How does an antibody take hold of a protein surface where greasy side chains sit right beside charged ones? Covering the hydrophobic groups is generally favorable, but each charge that loses its water needs a partner in return. That is the problem posed by a beta-hydroxyacyl-ACP dehydratase from Spirochaetota, at a site made of beta strands and an adjoining loop. Our binder is an antibody Fv. Every structure and binding outcome here comes from computation, not from measurement.

The target sequence is: MSEAQNFRPVTSYIPHRAPMLLVDRIIEITREKITSELTIKEDNIFFDSGLLIEPGLIEHMAQTSALHAGYWYKDEDKDAPVGFIGLIRDLKIYALPAAGSVIFTRSELTQRVLNANLSCGKVFCKDRLLAQCEMRIFEIWERKT

The starting Fv is: VH: QVQLQESGPGLVAPSQSLSITCTVSGFSLTSYGVNWVRQPPGKGLEWLGMIVPEDFTLYNSALKSRLSISKDNSKSQVFLKMNSLHTDDTARYYCARSNSNGMDYWGQGTTLTVSS VL: DIVLTQSPASLSASVGETVTITCRASGNIHNGLAWYQQKQGKSPQLLVYSASDLADGVPSRFSGSGSGTQYSLKINSLQPEDFGSYYCQHVHRYPYTFGGGTKLEIK

Here is the predicted structure of the unmutated complex.
């Protein structure tokens, strides 16, 4: 019953590009959740003093949520919107990942209202929880010119 | 004393489902993750997957479609379920406590034989 | 997926000798490597984590080393209780695979 999932490069699902691309690949996706992966590199724009700092973790979680939505827009043969963070709640950061670490992030969609996705994100390195929050990501469709 | 103990059915027919329980003591499933590892007779170790304290799961990619790992924190139990068994699934199955740097405590394992 | 290649697959040595087992990764695992010992009929036991750190209670004759894609386990002054199988495992990125194993036999 289960099928192997084949994923395109993440840039086919979201508009983010280097140096502001902070997600490497999809590990798992359903309608309700996504798991993404990122290798922490020293040349990351949010890398400071040996670590990916708090804004980098926040952006990574947001891009994971955007990737979740973008995948399904692409699967349904629809144009993807531009997304931005409108609200962050209950942010907890327990640790920051070092260079060479591989982190993975679960984002679970809890509500979808009009042009906004509300999701709960959790960031892991191996078996340790590093950060979590709730996010509301607003979606905006650009007009064709 | 950290201990893990696996219990399972021993013998199962092909195409049936496997359910193995890992009962832990000496630590909390809210503090440590648990891995599942199997070893076919005379062969090496194969990582099957893990569950972390926050119930996030990761699976061996080759087996992901057939595996499910869950837990009950209040009973100190972790469950491995595998569907659509083949004779190649015959192995000794271990659970092991996850420490971020490896698997520091292992159960004694339980043998599953898949045979008609 | 990262593949770990252990060598040799089997090894015979005498008590008192020094032996080295290698583990090569198909990609950089950033010292996220563990070594396990498995004696005949027993569960694996953690020997080394983070490539070079000894687990509690492991004799100092065991040592791990390496970086990047190349790692080693060294056993100085081999003892009779050291025979068995040895496995490396990476714990760097999903999935956390094992090497094929090395069987160490005492002459």
């Amino acid at each position: 019953m289960s099928e192997a999932q084949n994923f395109r490069p993440v840039t086919s699902y979201i508009p983010h590009r280097a140096p502001m691309l902070l997600v490497d690949r999809i590990i798992e996706i359903t309608r309700e959740k996504i798991t993404s992966e990122l290798t922490i590199k020293e040349d990351n724009i949010f890398f400071d003093s040996g670590l990916l700092i708090e804004p980098g973790l926040i952006e990574h979680m947001a891009q994971t949520s955007a990737l979740h939505a973008g995948y399904w827009y692409k699967d349904e043969d629809k144009d993807a919107p531009v997304g931005f963070i409108g609200l962050i709640r209950d942010l907890k950061i327990y640790a920051l990942p070092a260079a060479g670490s591989v982190i993975f992030t679960r984002s679970e969609l809890t509500q979808r209202v009009l042009n906004a996705n509300l999701s709960c994100g959790k960031v892991f390195c191996k078996d340790r929880l590093l950060a979590q929050c709730e996010m509301r990501i607003f979606e905006i469709w650009e007009r064709k010119t | 004393q950290v201990q893990l103990q696996e219990s399972g059915p021993g013998l199962v027919a092909p195409s049936q489902s496997l359910s193995i329980t890992c009962t832990v003591s000496g630590f909390s499933l809210t503090s440590y993750g648990v891995n599942w590892v199997r070893q076919p007779p005379g062969k090496g170790l194969e990582w099957l997957g893990m569950i972390v304290p926050e119930d996030f799961t990761l699976y061996n990619s080759a087996l992901k479609s057939r595996l499910s790992i869950s837990k009950d924190n209040s009973k100190s139990q972790v469950f491995l379920k595998m569907n659509s068994l083949h004779t190649d699934d015959t192995a000794r199955y271990y659970c092991a406590r996850s420490n971020s740097n490896g698997m520091d405590y292992w159960g004694q394992g339980t043998t599953l034989t898949v045979s008609s | 997926d990262i593949v770990l290649t252990q060598s040799p697959a089997s090894l015979s040595a005498s008590v008192g000798e020094t032996v080295t087992i290698t583990c090569r990764a198909s990609g950089n695992i950033h010292n996220g490597l563990a070594w396990y010992q498995q004696k005949q009929g027993k569960s694996p036991q953690l020997l080394v984590y983070s490539a070079s750190d000894l687990a509690d209670g492991v004799p100092s004759r065991f040592s791990g080393s390496g970086s990047g894609t190349q790692y080693s386990l060294k056993i100085n002054s081999l003892q009779p209780e050291d025979f068995g199988s040895y496995y490396c495992q990476h714990v760097h990125r999903y999935p956390y695979t094992f090497g094929g194993g090395t069987k160490l036999e005492i002459k």

Numbering runs sequentially along each chain, and residues without a heavy-chain or light-chain label belong to the target. In the starting model, CDR-H2 lies against Phe104, Phe124 and Asp127, CDR-H3 hydrogen-bonds to the loop residues Lys126 and Asp127, and CDR-L3 meets Ile27, Glu37 and Val102. We compare each candidate with the reference, meaning the best design so far.

The first candidate combines heavy-chain V52I with light-chain Y94R and is predicted to bind worse. In the reference, heavy-chain Val52 in CDR-H2 rests against Asp127, and light-chain Tyr94 in CDR-L3 against Ile27. The candidate has no reliable pose, so we can only infer a cause: extra bulk at one site, or a charge beside a hydrophobic residue at the other.

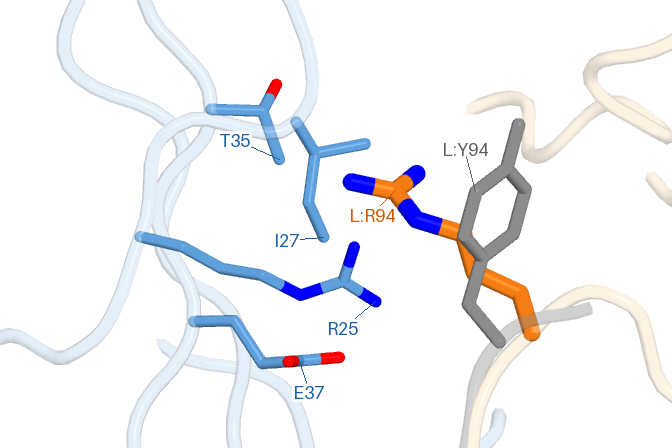
Light-chain Y94R is overlaid on the reference pose near Arg25, Ile27 and Glu37, with the old side chain gray, the new one orange and target residues blue. Each close-up shows one of several predicted models, with close polar atoms joined by dashes; the text counts only contacts that most of the models share.

Next, heavy-chain V52K with heavy-chain S100Y comes out behind in the prediction. Heavy-chain Ser100, in CDR-H3, hydrogen-bonds to Asp127 and, through its own backbone, to Lys126. A lysine near Asp127 might look attractive, but no dependable pose emerges to support a salt bridge. Either larger side chain may crowd the loop.

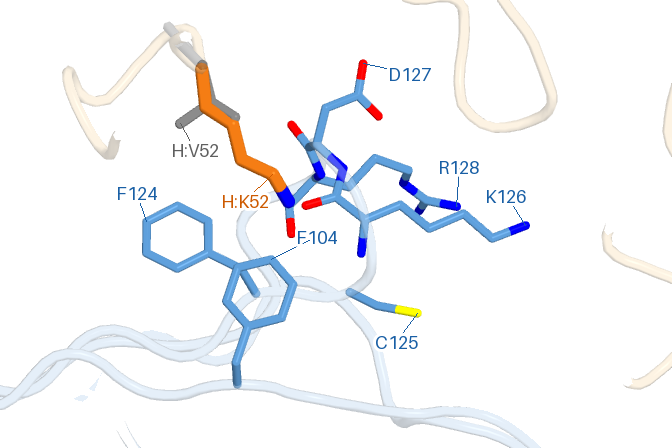
Heavy-chain V52K is placed on the reference pose beside Phe124, Lys126 and Asp127.

Heavy-chain F56V, alone in CDR-H2, is predicted to weaken binding. The phenylalanine spans Thr35, Phe104, Arg106 and Phe124, whereas the valine candidate cannot be placed with confidence. In this sequence, perhaps nothing makes up for the lost ring.

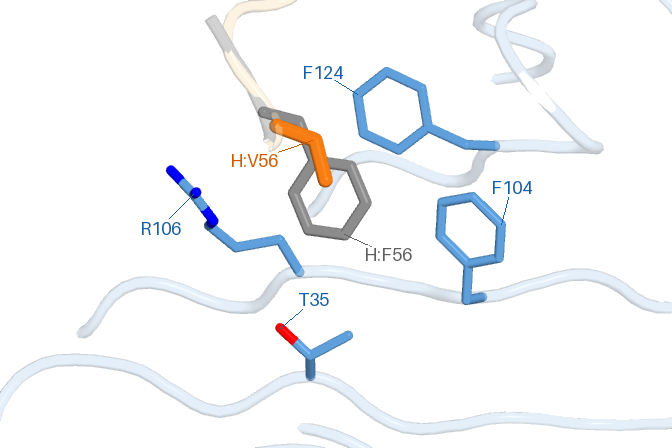
Heavy-chain F56V is superimposed on the reference pose among Thr35, Phe104, Arg106 and Phe124.

With light-chain Y96V, in CDR-L3, predicted affinity is lower. The tyrosine only grazes Phe104 and Lys126, and the new pose is uncertain, so direct contacts explain little. The starting design remains our reference.

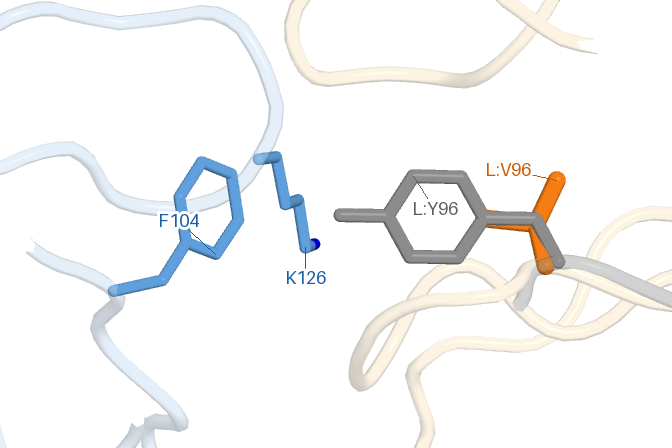
Light-chain Y96V appears on the reference pose with Phe104 and Lys126.

Now take heavy-chain S100N and N101Q together in CDR-H3: predicted binding is improved. The serine's hydrogen bonds give way to an asparagine that lies against Lys126, Asp127 and Arg128 and hydrogen-bonds to the Asp127 backbone. Heavy-chain residue 101 just brushes Lys126 before and after. The asparagine's amide plausibly suits this polar loop, but we cannot divide the credit. Both substitutions enter the reference.

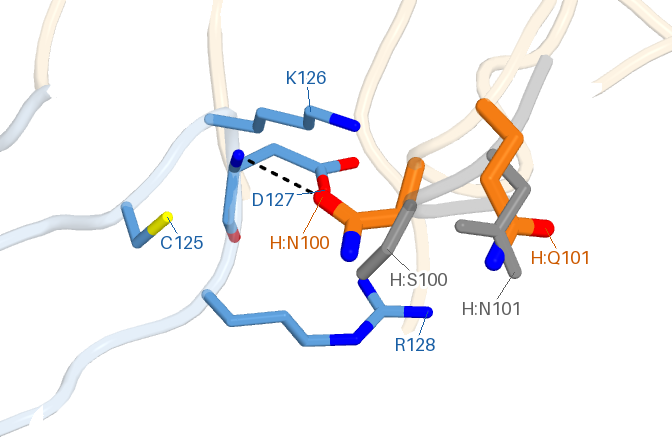
Heavy-chain S100N and N101Q are shown with Lys126, Asp127 and Arg128.

Pairing heavy-chain E54R and L58M in CDR-H2 is predicted to weaken binding greatly. Heavy-chain Glu54 leans on Phe124 and Leu129, while heavy-chain Leu58 hardly reaches Ile27. No trustworthy pose results. Arginine may be unwelcome near the positive Arg106 and Lys122, though the methionine could also contribute.

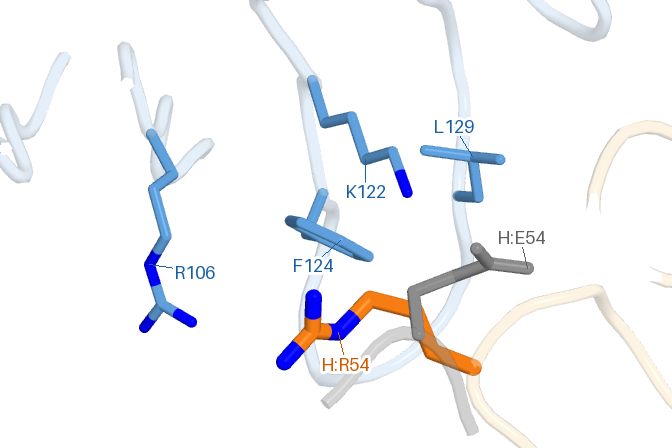
Heavy-chain E54R is shown near Arg106, Lys122, Phe124 and Leu129.

Heavy-chain F56V, now made on the reference with the altered CDR-H3, comes out far ahead in the prediction. Valine keeps the contacts with Arg106 and Phe124 and gives up Thr35 and Phe104. Its neighbors adjust: heavy-chain Met50 and Leu58 now reach Phe104, light-chain Tyr94 loses touch with that ring, and the backbone of heavy-chain Thr57 hydrogen-bonds to Arg106. The smaller side chain may let CDR-H2 settle closer to the strands. Notice that the same substitution has opposite predicted effects with and without the CDR-H3 changes. This time it is carried forward.

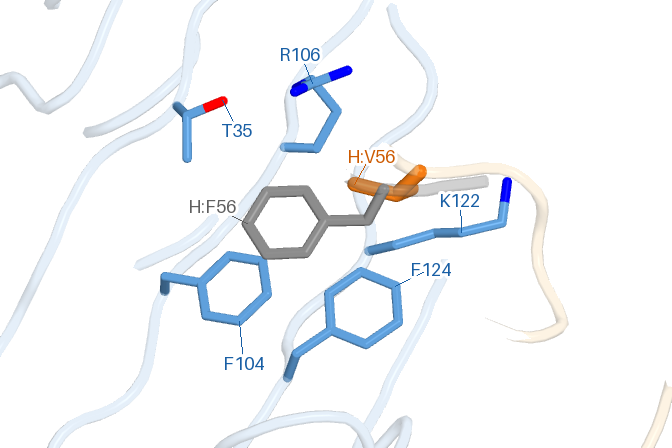
Heavy-chain F56V is shown among Thr35, Phe104, Arg106 and Phe124.

The candidate with light-chain Y96S is predicted to bind much worse. Again the tyrosine makes only glancing contact with Phe104 and Lys126, and again its replacement leaves the pose unresolved. Since both valine and serine fare badly, the ring may support the antibody's own loops.

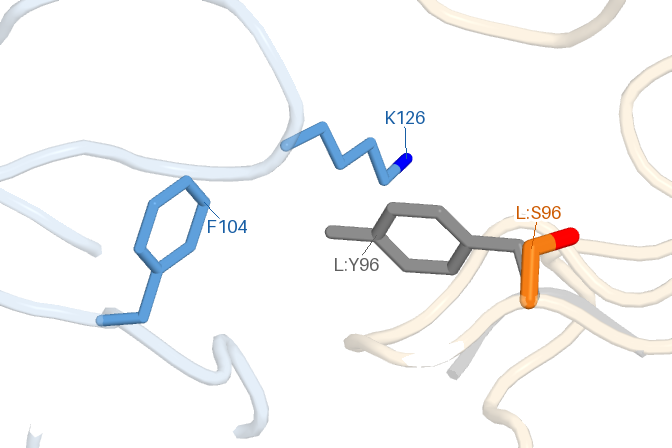
Light-chain Y96S is overlaid on the reference pose beside Phe104 and Lys126.

For heavy-chain P53L with light-chain Y94G, predicted binding is sharply reduced. The CDR-H2 proline scarcely meets Asp127, the tyrosine rests on Ile27, and the candidate yields no reliable contacts. Removing proline and introducing glycine can each loosen a backbone, so flexibility, lost packing or both may be responsible.

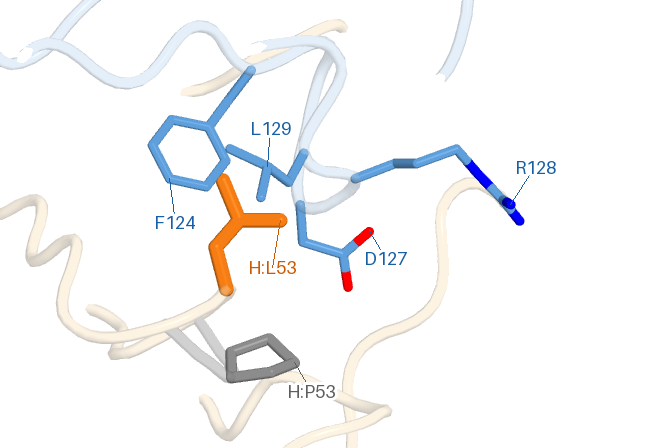
Heavy-chain P53L is placed on the reference pose near Phe124, Asp127 and Leu129.

Heavy-chain V56Q gives a far lower predicted affinity. Valine sits against Arg106 and Phe124, while the glutamine candidate finds no convincing pose. A longer, polar side chain probably suits this spot less well than a compact hydrocarbon.

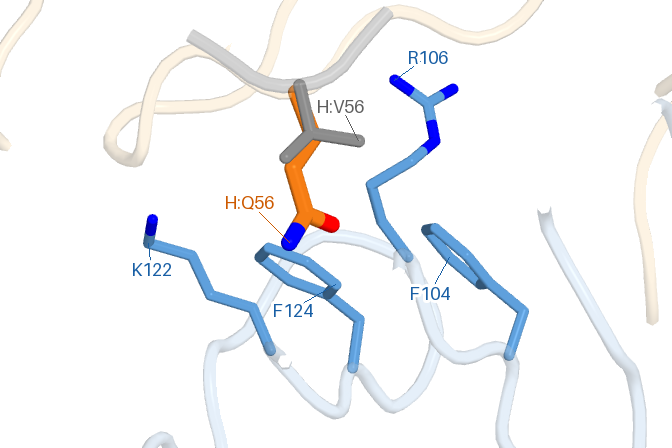
Heavy-chain V56Q appears on the reference pose with Phe104, Arg106 and Phe124.

Heavy-chain E54L comes out far behind in the prediction. The glutamate now lies against Lys122 as well as Phe124 and Leu129. Leucine might seem a match for the latter two, yet its pose is uncertain. A negative charge near Lys122 may matter even without a modelled salt bridge, which would also fit the earlier arginine candidate.

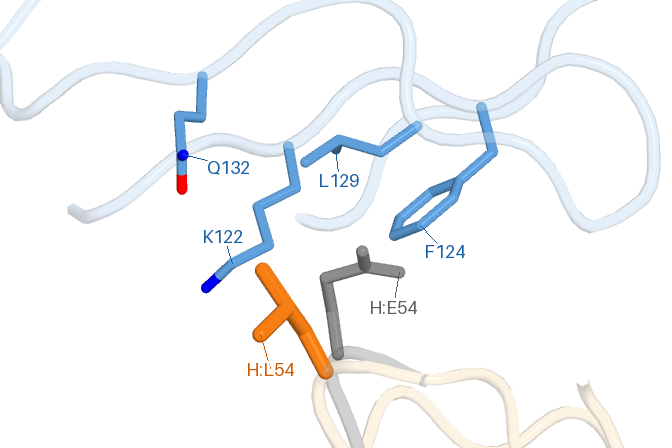
Heavy-chain E54L is superimposed on the reference pose near Lys122, Phe124 and Leu129.

Back in CDR-H3, heavy-chain N100T is predicted to weaken binding severely. Asparagine touches Lys126 and Asp127 and hydrogen-bonds to the Asp127 backbone, whereas threonine contacts only Arg128. Both are polar, but the short, branched threonine apparently cannot reproduce the amide's geometry. The asparagine stays.

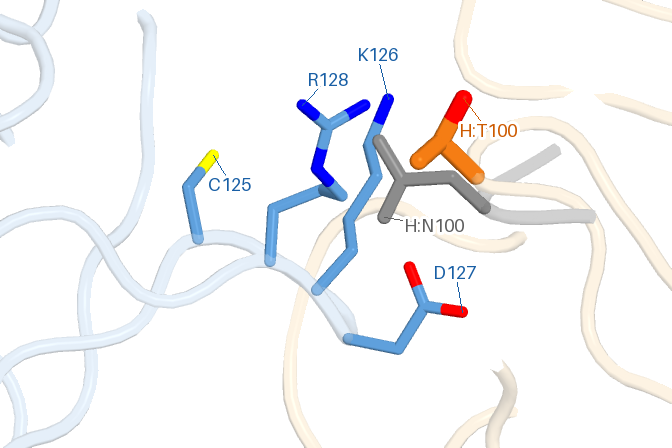
Heavy-chain N100T is shown beside Lys126, Asp127 and Arg128.

With light-chain G32D, in CDR-L1, predicted affinity is higher. Glycine has no steady contact with the target, while aspartate lies against Lys126 and forms a salt bridge with it. Giving that lysine a countercharge is the likely benefit, and this candidate becomes the reference.

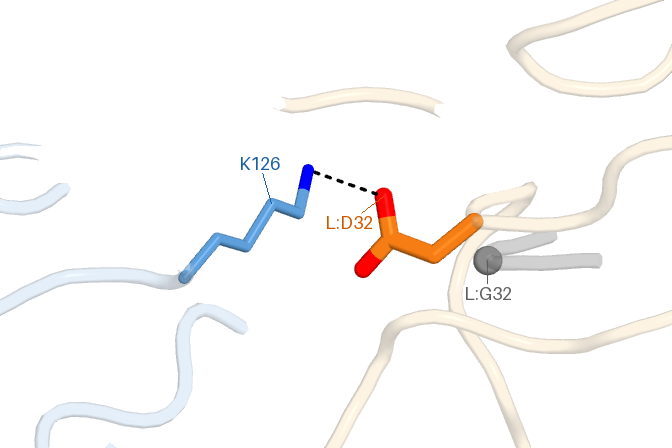
Light-chain G32D is shown with Lys126.

Light-chain Y94W leaves predicted binding essentially unchanged. Tyrosine rests on Ile27 and hydrogen-bonds through its backbone to Arg25, whereas tryptophan contacts Phe104 instead. One set of interactions seems to offset the other, and the reference keeps its tyrosine.

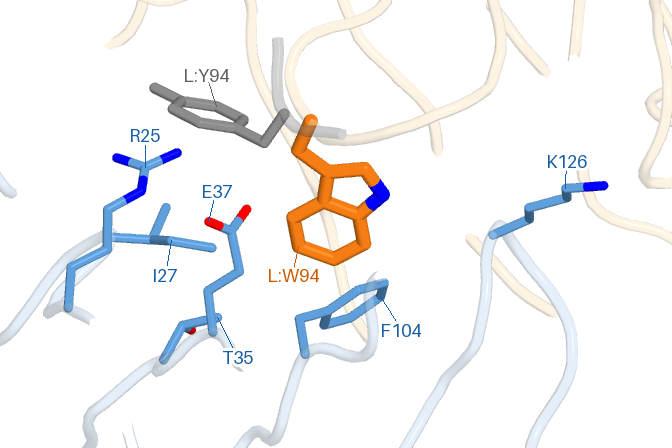
Light-chain Y94W is shown among Arg25, Ile27 and Phe104.

The best design overall therefore carries heavy-chain F56V, S100N and N101Q, with light-chain G32D. It is predicted to bind far better than the starting Fv, and its interface is modelled with confidence.

Its sequence is: VH: QVQLQESGPGLVAPSQSLSITCTVSGFSLTSYGVNWVRQPPGKGLEWLGMIVPEDVTLYNSALKSRLSISKDNSKSQVFLKMNSLHTDDTARYYCARSNNQGMDYWGQGTTLTVSS VL: DIVLTQSPASLSASVGETVTITCRASGNIHNDLAWYQQKQGKSPQLLVYSASDLADGVPSRFSGSGSGTQYSLKINSLQPEDFGSYYCQHVHRYPYTFGGGTKLEIK

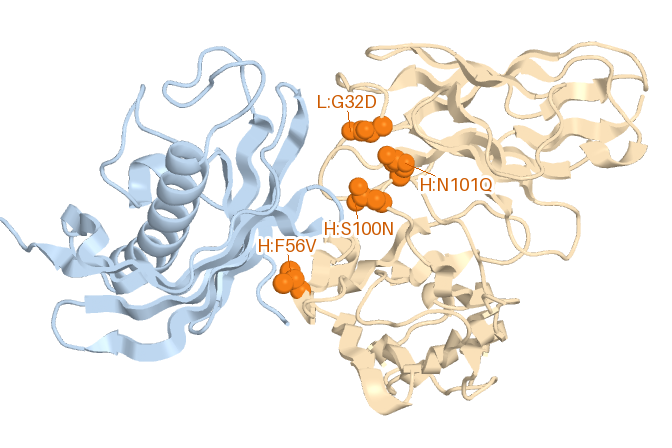
The whole complex shows the target in pale blue and the Fv in pale orange, with side chains that differ from the start as orange spheres.

So what does this target want from a binder? At its Lys126 and Asp127 loop, the predictions favor well-placed polar partners: an amide at heavy-chain position 100 for the Asp127 backbone, and a carboxylate at light-chain position 32 for Lys126. Heavy-chain Ser98 adds a hydrogen bond to Asp127. Over Phe104 and Phe124, they favor hydrophobic packing from heavy-chain Met50, Val52, Val56 and Leu58, with the Thr57 backbone of that chain meeting Arg106 and heavy-chain Glu54 beside Lys122. The preference for valine over phenylalanine at heavy-chain position 56 appears only with the altered CDR-H3.

In CDR-L3, the predictions accept tyrosine or tryptophan at light-chain position 94 and favor keeping light-chain Tyr96. Light-chain His92 and Arg93 cover Val102, the arginine also pairing with Glu37, though neither position is varied here. The predictions argue against glutamine at heavy-chain 56, threonine at heavy-chain 100, removing the acid at heavy-chain 54, and shrinking light-chain Tyr96, however little of the target it seems to touch.